Biochemist: The target is a Legionellaceae protein containing a lysozyme inhibitor LprI N-terminal domain, and the binder is a nanobody.

Target sequence: MLKKLLISVSLLLCSLSAYSMPEEEKAYLANQCHELSQKIDELSTNQTNSCSSLMQESARLVEHGGQFILKEYWFNARTNLHRSYRLLGDANQMNCKTASAILAARKGIDEILEQLYGLE

Starting nanobody: DVQLVESGGGLVQAGGSLRLSCAASGFTVSRYNMYWGRQAPGKGREWVSFIPSRNGYTAYASSVKGRFTISRDNAKNTLYLQMNNLKPEDTALYYCAKGFISGDKREYSWGQGTQVTVSS

Folding the sequences together gives this model.
């Protein structure tokens, strides 16, 4: 009897400091990653082989970032998103088409990263 | 110093409304994912709603969807929870929180809470 009550109190206390991200929030962020990945992949279809390869890899990294968010693998999620951000910077420097679409995709990645870090 | 101070709780009859406030200092509310949670007597803390650092996207626990509305006023650095059609099961200590990443975990900084008591 008393041990079961103490266990219940312990479970309550354990939920206070390392609270998991709400399932709805993870689903929202992962969906943003998925939609952004699709947009980047669409950009890759009207490019030279070098630009297409960069953008396909960037799209893959964003998609994997979303999957890592769903699993709460926060380090892997942000590493994939930062890598994708850098690849799109390279694509912009290579004059891949179009500069405005590439910058919008980079802004999209940055906005997801801000939500993951909780900026200071 | 980071501080979150909740206010606006009180005693209200079933079917009534309350508006909770969470005044933030030491950080800018608009740059963080912000949350409301609650803890009923003898129960664990549960999330109620969140608002991301960007966009107006909001999410709610199923038990409060359609009755509660999260919002923020960036000029006042304040988070709000409008609670309508209150029920006795909404009786709880309500907390606001700021989310952040610590190592490979998502963590939350909580305020002291404000009591909401709904009488039948």
């Amino acid at each position: 009897m008393l041990k079961k009550l103490l266990i219940s109190v312990s479970l309550l206390l354990c939920s206070l400091s390392a609270y998991s991200m709400p399932e709805e929030e993870k689903a929202y962020l992962a969906n943003q990653c998925h939609e952004l990945s699709q947009k980047i992949d669409e950009l890759s279809t009207n490019q030279t082989n070098s630009c297409s390869s960069l953008m396909q890899e960037s799209a893959r990294l964003v998609e994997h970032g979303g999957q890592f968010i769903l699993k709460e693998y926060w380090f892997n999620a942000r590493t994939n998103l930062h890598r994708s951000y850098r690849l799109l910077g390279d694509a912009n420097q290579m004059n891949c088409k179009t500069a405005s679409a590439i910058l919008a995709a980079r802004k999209g990645i940055d906005e997801i990263l801000e939500q993951l870090y909780g900026l200071e | 110093d980071v501080q979150l101070v909740e206010s606006g709780g009180g005693l209200v009859q079933a079917g009534g409304s309350l508006r909770l406030s969470c005044a933030a200092s030491g950080f800018t509310v608009s740059r963080y994912n912000m949350y409301w949670g609650r803890q009923a007597p003898g129960k664990g803390r549960e999330w109620v709603s969140f608002i991301p650092s960007r966009n107006g996207y909001t999410a709610y626990a199923s038990s409060v969807k359609g009755r509660f509305t999260i919002s923020r006023d960036n000029a006042k650095n304040t988070l709000y929870l409008q609670m309508n059609n209150l029920k006795p099961e909404d009786t709880a200590l309500y907390y606001c929180a700021k989310g952040f990443i610590s190592g490979d975990k998502r963590e939350y900084s909580w305020g002291q809470g404000t009591q909401v008591t709904v009488s039948s």

Numbering each chain sequentially, without an antibody scheme, where is the site?

Structural biologist: It spans the target's P22, E24, E25 and Y28, its W74, and its C-terminal stretch from E111 to E120. All structures and binding effects here are computed predictions, not measurements.

Biochemist: Does F100W in CDR3 push affinity up or down?

Structural biologist: Up, in the prediction. Phenylalanine grazes target Y117, whereas tryptophan grazes L116 and the pose shifts. Binder I101 gains packing against target Y117, and binder Y108 a hydrogen bond to the target's S20 backbone, although binder R106 loses contacts. The benefit may come from this repositioning. This mutant becomes the parent sequence, our reference until something improves on it.

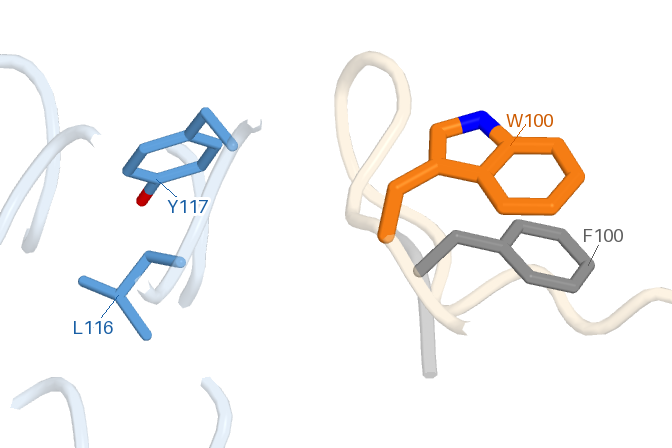
F100W beside target L116 and Y117, with the old side chain gray, the new one orange and target residues blue. These views use one predicted model apiece and draw its polar contacts as dashes; the text counts only contacts that most of the models share.

Biochemist: What is the expected outcome of Y35Q in CDR1?

Structural biologist: Probably unchanged binding. Tyrosine rests against target P22 and E25, hydrogen-bonding to the latter. Glutamine keeps P22 and bonds to target Y19 instead, while CDR2 gains contacts. The trade looks even, and Y35 stays.

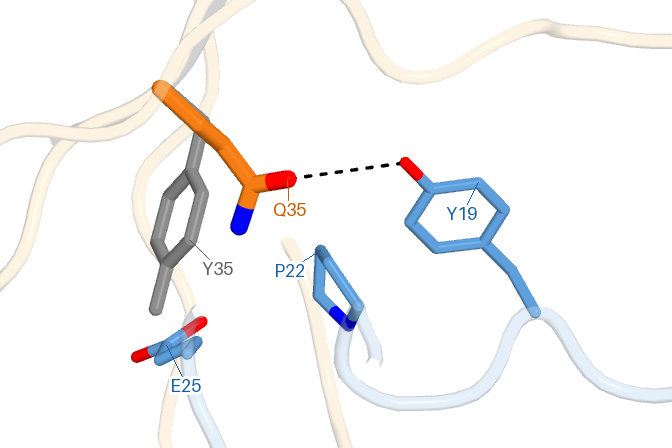
Y35Q near target Y19, P22 and E25, with the old binder overlaid on the new pose.

Biochemist: Is binding better after R31S in CDR1, or not?

Structural biologist: Not better; predicted to be unchanged. Both residues lie against target L119, and serine adds a backbone hydrogen bond to it. The long side chain seems dispensable, but the parent sequence stands.

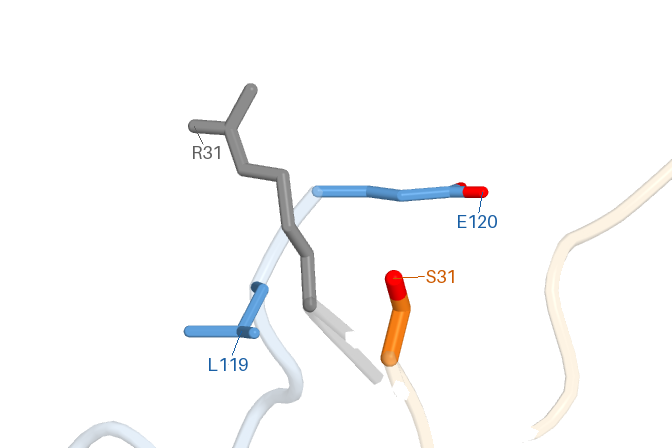
R31S with target L119 and E120.

Biochemist: Which way does I101Y in CDR3 move affinity?

Structural biologist: Sharply down, as modelled. Isoleucine nestles among target W74, L116 and Y117, pairing backbones with L116. Tyrosine yields no reliable pose, perhaps because its ring is too large for that hydrophobic cluster. I101 stays.

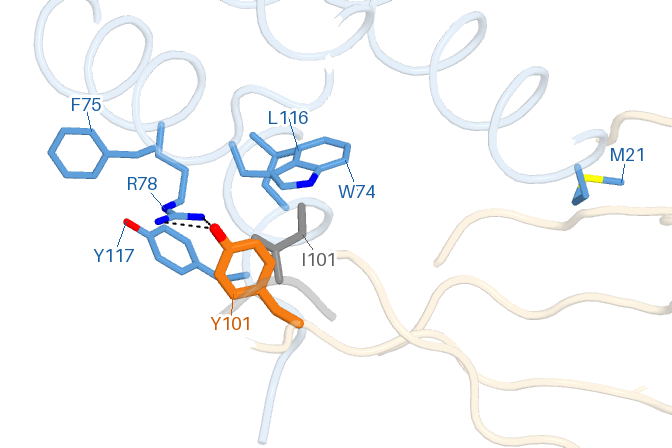
I101Y among target W74, F75, L116 and Y117.

Biochemist: What should we expect from Y35D?

Structural biologist: Probably diminished binding, so it is dropped. The binder can no longer be placed confidently. Tyrosine hydrogen-bonds to target E25, and while neutral glutamine is tolerated, a negative aspartate may repel that glutamate.

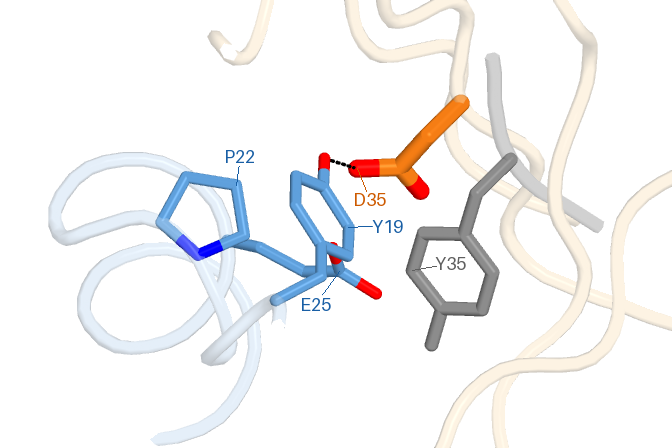
Y35D with target Y19, P22 and E25.

Biochemist: Is binding better with Y35T and P52H together?

Structural biologist: No, it's predicted to be far worse, with no dependable pose. Threonine removes the ring contacting target P22 and E25, while histidine replaces a CDR2 proline that just brushes target Q115. Either could be responsible, and neither is kept.

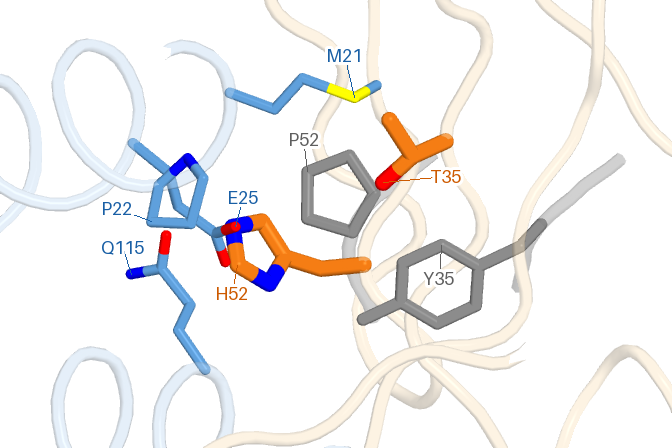
P52H and Y35T with target P22, E25 and Q115.

Biochemist: Do F50K and N55W in CDR2 raise or lower affinity?

Structural biologist: They lower predicted affinity greatly and are discarded. In the parent sequence, F50 leans on target E25 and N55 hydrogen-bonds to target Y28. The mutant's placement is uncertain, so lost aromatic packing and crowding by tryptophan are only guesses.

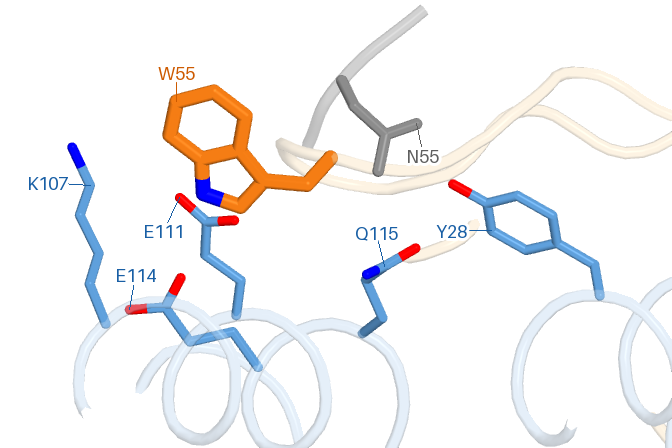
N55W overlaid on the earlier pose, near target Y28, E111 and Q115.

Biochemist: What is the likely outcome of P52Q with E107L?

Structural biologist: Probably improved binding, by the prediction. Glutamine reaches further than proline, hydrogen-bonding to target E25 and packing against Y28 and Q115. In CDR3, leucine meets target A18, where glutamate has no steady partner. Either added contact could help, and both substitutions enter the parent sequence.

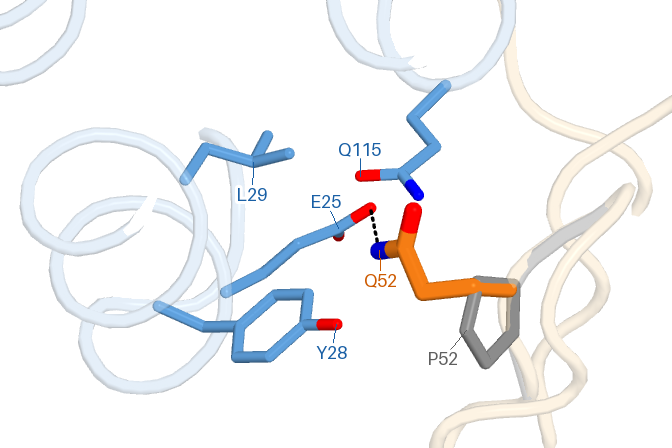
P52Q near target E25, Y28 and Q115, with the old binder overlaid on the new pose.

Biochemist: Is binding better after R31S plus Q52L, or not?

Structural biologist: Better, yes, as computed, and both carry forward. Serine exchanges arginine's contact with target L119 for packing and a hydrogen bond at E120. Leucine gives up glutamine's hydrogen bond but fits against target E25, Y28 and Q115. Since R31S alone is neutral in an earlier background, nonpolar filling at 52 seems the likelier cause.

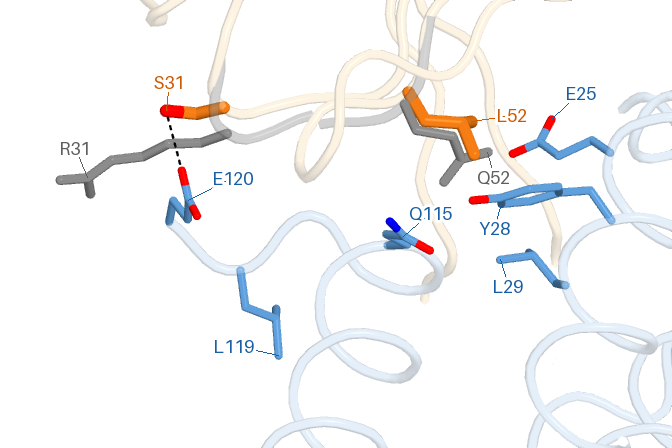
Q52L and R31S with target E25, Y28, Q115, L119 and E120.

Biochemist: Does S53T in CDR2 send affinity up or down?

Structural biologist: Up, the prediction says. Serine only skims target E114 and Q115, while threonine packs against Q115 and hydrogen-bonds to it through its own backbone. The extra methyl may seat the loop more snugly. T53 is retained.

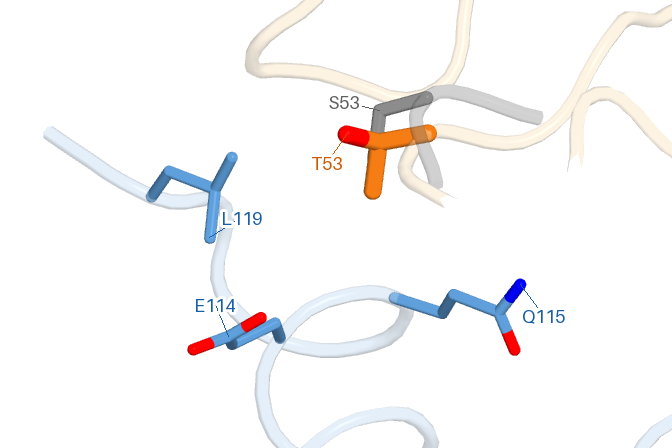
S53T with target E114, Q115 and L119.

Biochemist: What is expected of S109T in CDR3?

Structural biologist: Probably unchanged binding. Glancing contacts with target C14, S15 and L16 become firmer packing against C14, but contacts with target Q115 and L119 disappear elsewhere. These may cancel out, and S109 stays.

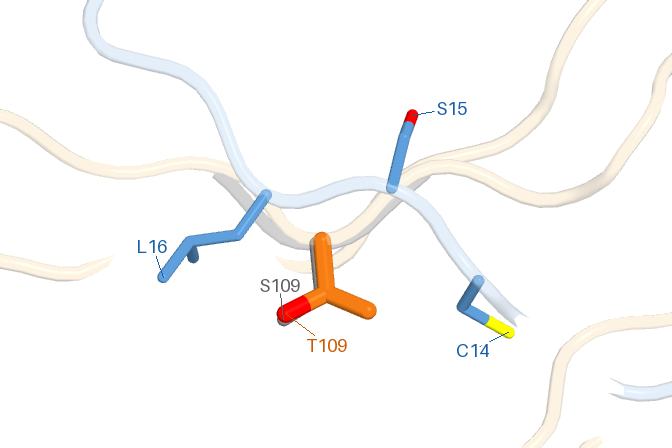
S109T with target C14, S15 and L16.

Biochemist: Does Y108N in CDR3 improve binding, or not?

Structural biologist: No, predicted binding is about the same. Tyrosine hydrogen-bonds to the backbone at target S17 and S20 and lies against Y19. Asparagine keeps only the Y19 contact, suggesting the ring is not essential. The parent sequence keeps Y108.

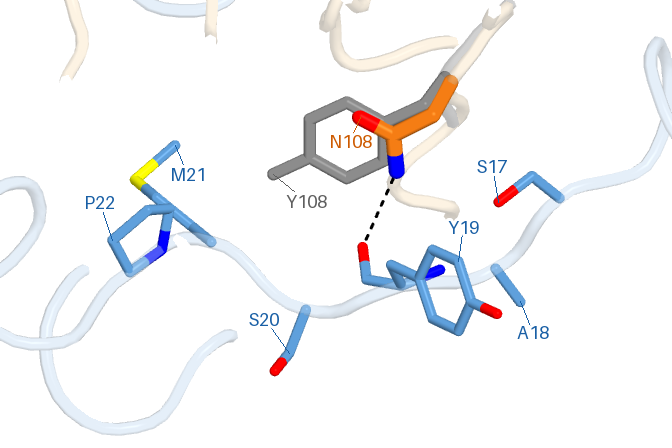
Y108N with target S17, Y19 and S20.

Biochemist: I'd welcome your opinion on R54H with K105L: up or down?

Structural biologist: Down, as modelled, so neither is adopted. Arginine lies along target E111, E114 and L119, forming a salt bridge with E114, which histidine scarcely reaches. Binder position 105 only grazes target W74 either way. Losing positive charge beside an acidic patch is a plausible cause, though it isn't isolated.

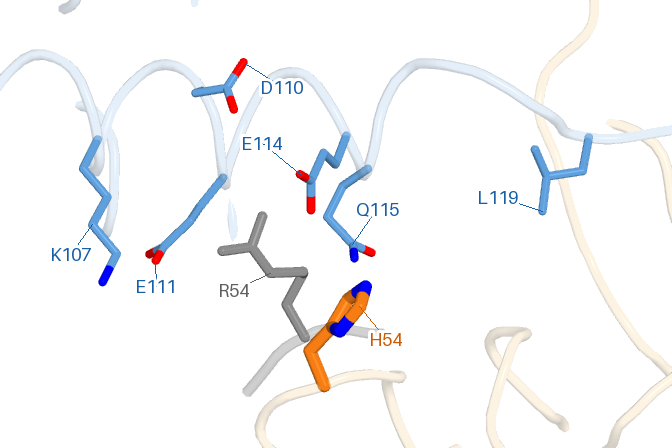
R54H with target D110, E111, E114 and L119.

Biochemist: What is the expected result of R54G with Y108F?

Structural biologist: Probably greatly diminished binding, and both are rejected. Glycine loses arginine's packing and its salt bridge to target E114. Phenylalanine still meets target Y19 but lacks tyrosine's hydrogen bonds. Because 108 tolerates asparagine, I suspect R54G, which may also loosen CDR2.

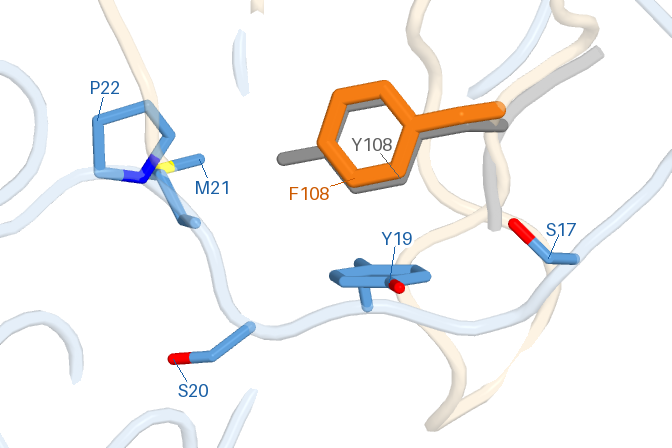
Y108F with target S17, Y19 and S20.

Biochemist: Is binding better after N55I and R106V?

Structural biologist: No, it's predicted to be worse. Isoleucine touches target Y28 and Q115 without asparagine's hydrogen bonds to them. Valine retains target W74 and adds a backbone bond to Y19, but loses arginine's M21 contact and E25 salt bridge. Either polar loss could matter, and the parent sequence stands.

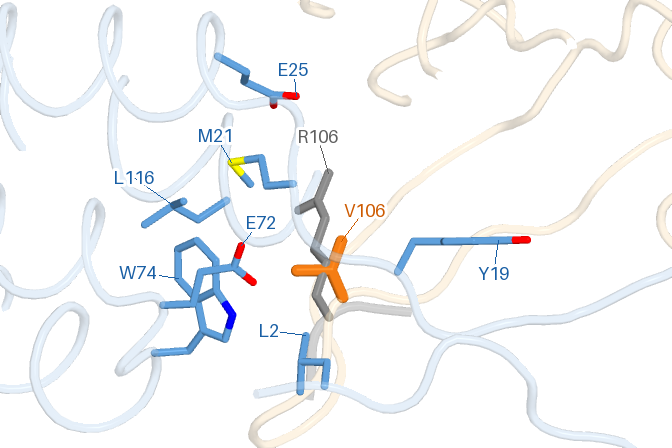
R106V with target Y19, M21, E25 and W74.

Biochemist: Does Y57N in CDR2 push affinity up or down?

Structural biologist: Far down, in the prediction. Tyrosine sits against target Y28, and with asparagine no trustworthy pose emerges. A small amide presumably cannot replace that contact between aromatic rings, so Y57 stays.

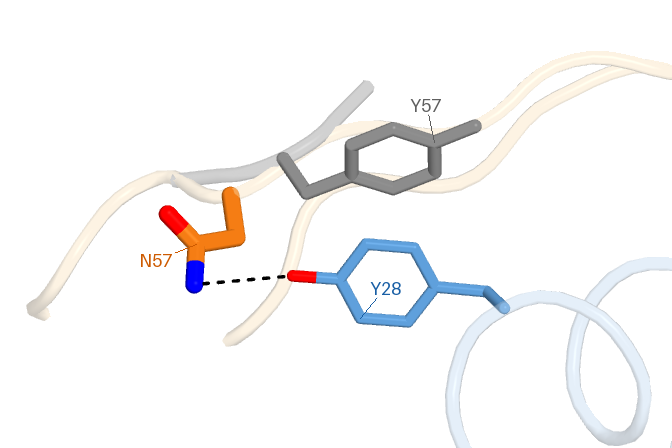
Y57N with target Y28.

Biochemist: What outcome is expected for I101L?

Structural biologist: Probably improved binding, and it joins the parent sequence. Leucine preserves the packing with target W74, L116 and Y117, but the backbone hydrogen bond moves from L116 to Y117. CDR1 also shifts its contacts along the target's tail. Different branching at the same size seems to suit this cluster, unlike tyrosine's bulk.

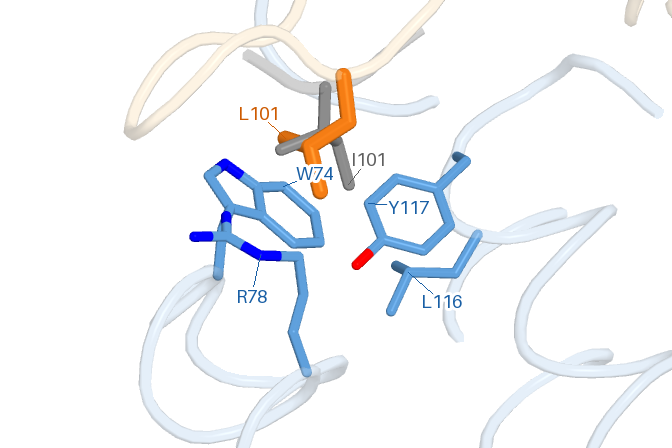
I101L with target W74, R78, L116 and Y117.

Biochemist: Is binding better after S31I, or not?

Structural biologist: No, it's computed to be worse, so S31 stays. Serine pairs backbones with target E120, while isoleucine merely brushes target G118 and L119. Arginine is tolerated earlier, so branching or hydrophobicity may matter more than size.

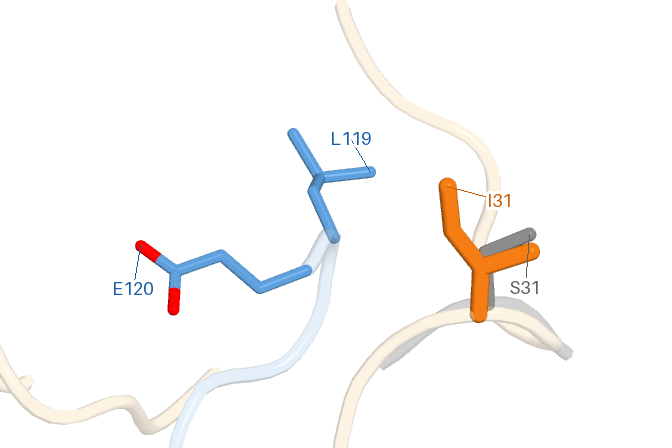
S31I with target L119 and E120.

Biochemist: Which design comes out best overall?

Structural biologist: The one carrying R31S, P52L, S53T, F100W, I101L and E107L. It is predicted to bind far better than the start, with a confidently modelled interface.

Its sequence: DVQLVESGGGLVQAGGSLRLSCAASGFTVSSYNMYWGRQAPGKGREWVSFILTRNGYTAYASSVKGRFTISRDNAKNTLYLQMNNLKPEDTALYYCAKGWLSGDKRLYSWGQGTQVTVSS

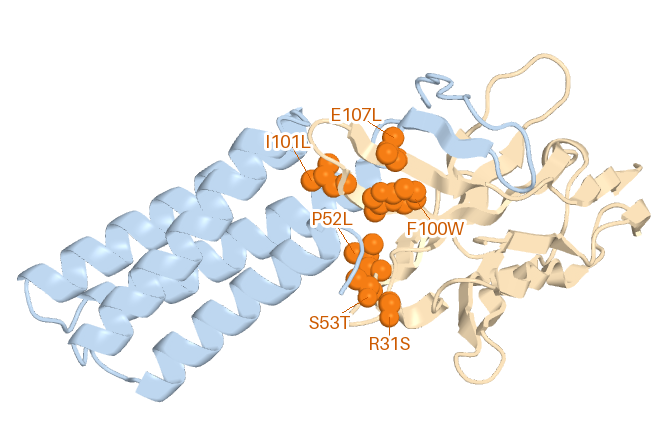
The whole final complex, with the target pale blue, the binder pale orange and side chains differing from the start as orange spheres.

Biochemist: So what does this target want from a binder?

Structural biologist: In CDR3, the predictions favor tryptophan at 100, now against target L16, and leucine at 101 among target W74, L116 and Y117. In CDR2, they favor tyrosine at 57 against target Y28 and threonine at 53 against Q115. In CDR1, tyrosine or glutamine suits 35, and serine suits 31.

Paired substitutions give less certain support to leucines at 52 and 107, phenylalanine at 50, a hydrogen-bonding asparagine at 55, arginine at 106, and arginine at 54 facing target D110 and E114. The predictions argue against a bulky ring at 101, negative charge at 35, isoleucine at 31 and giving up the ring at 57.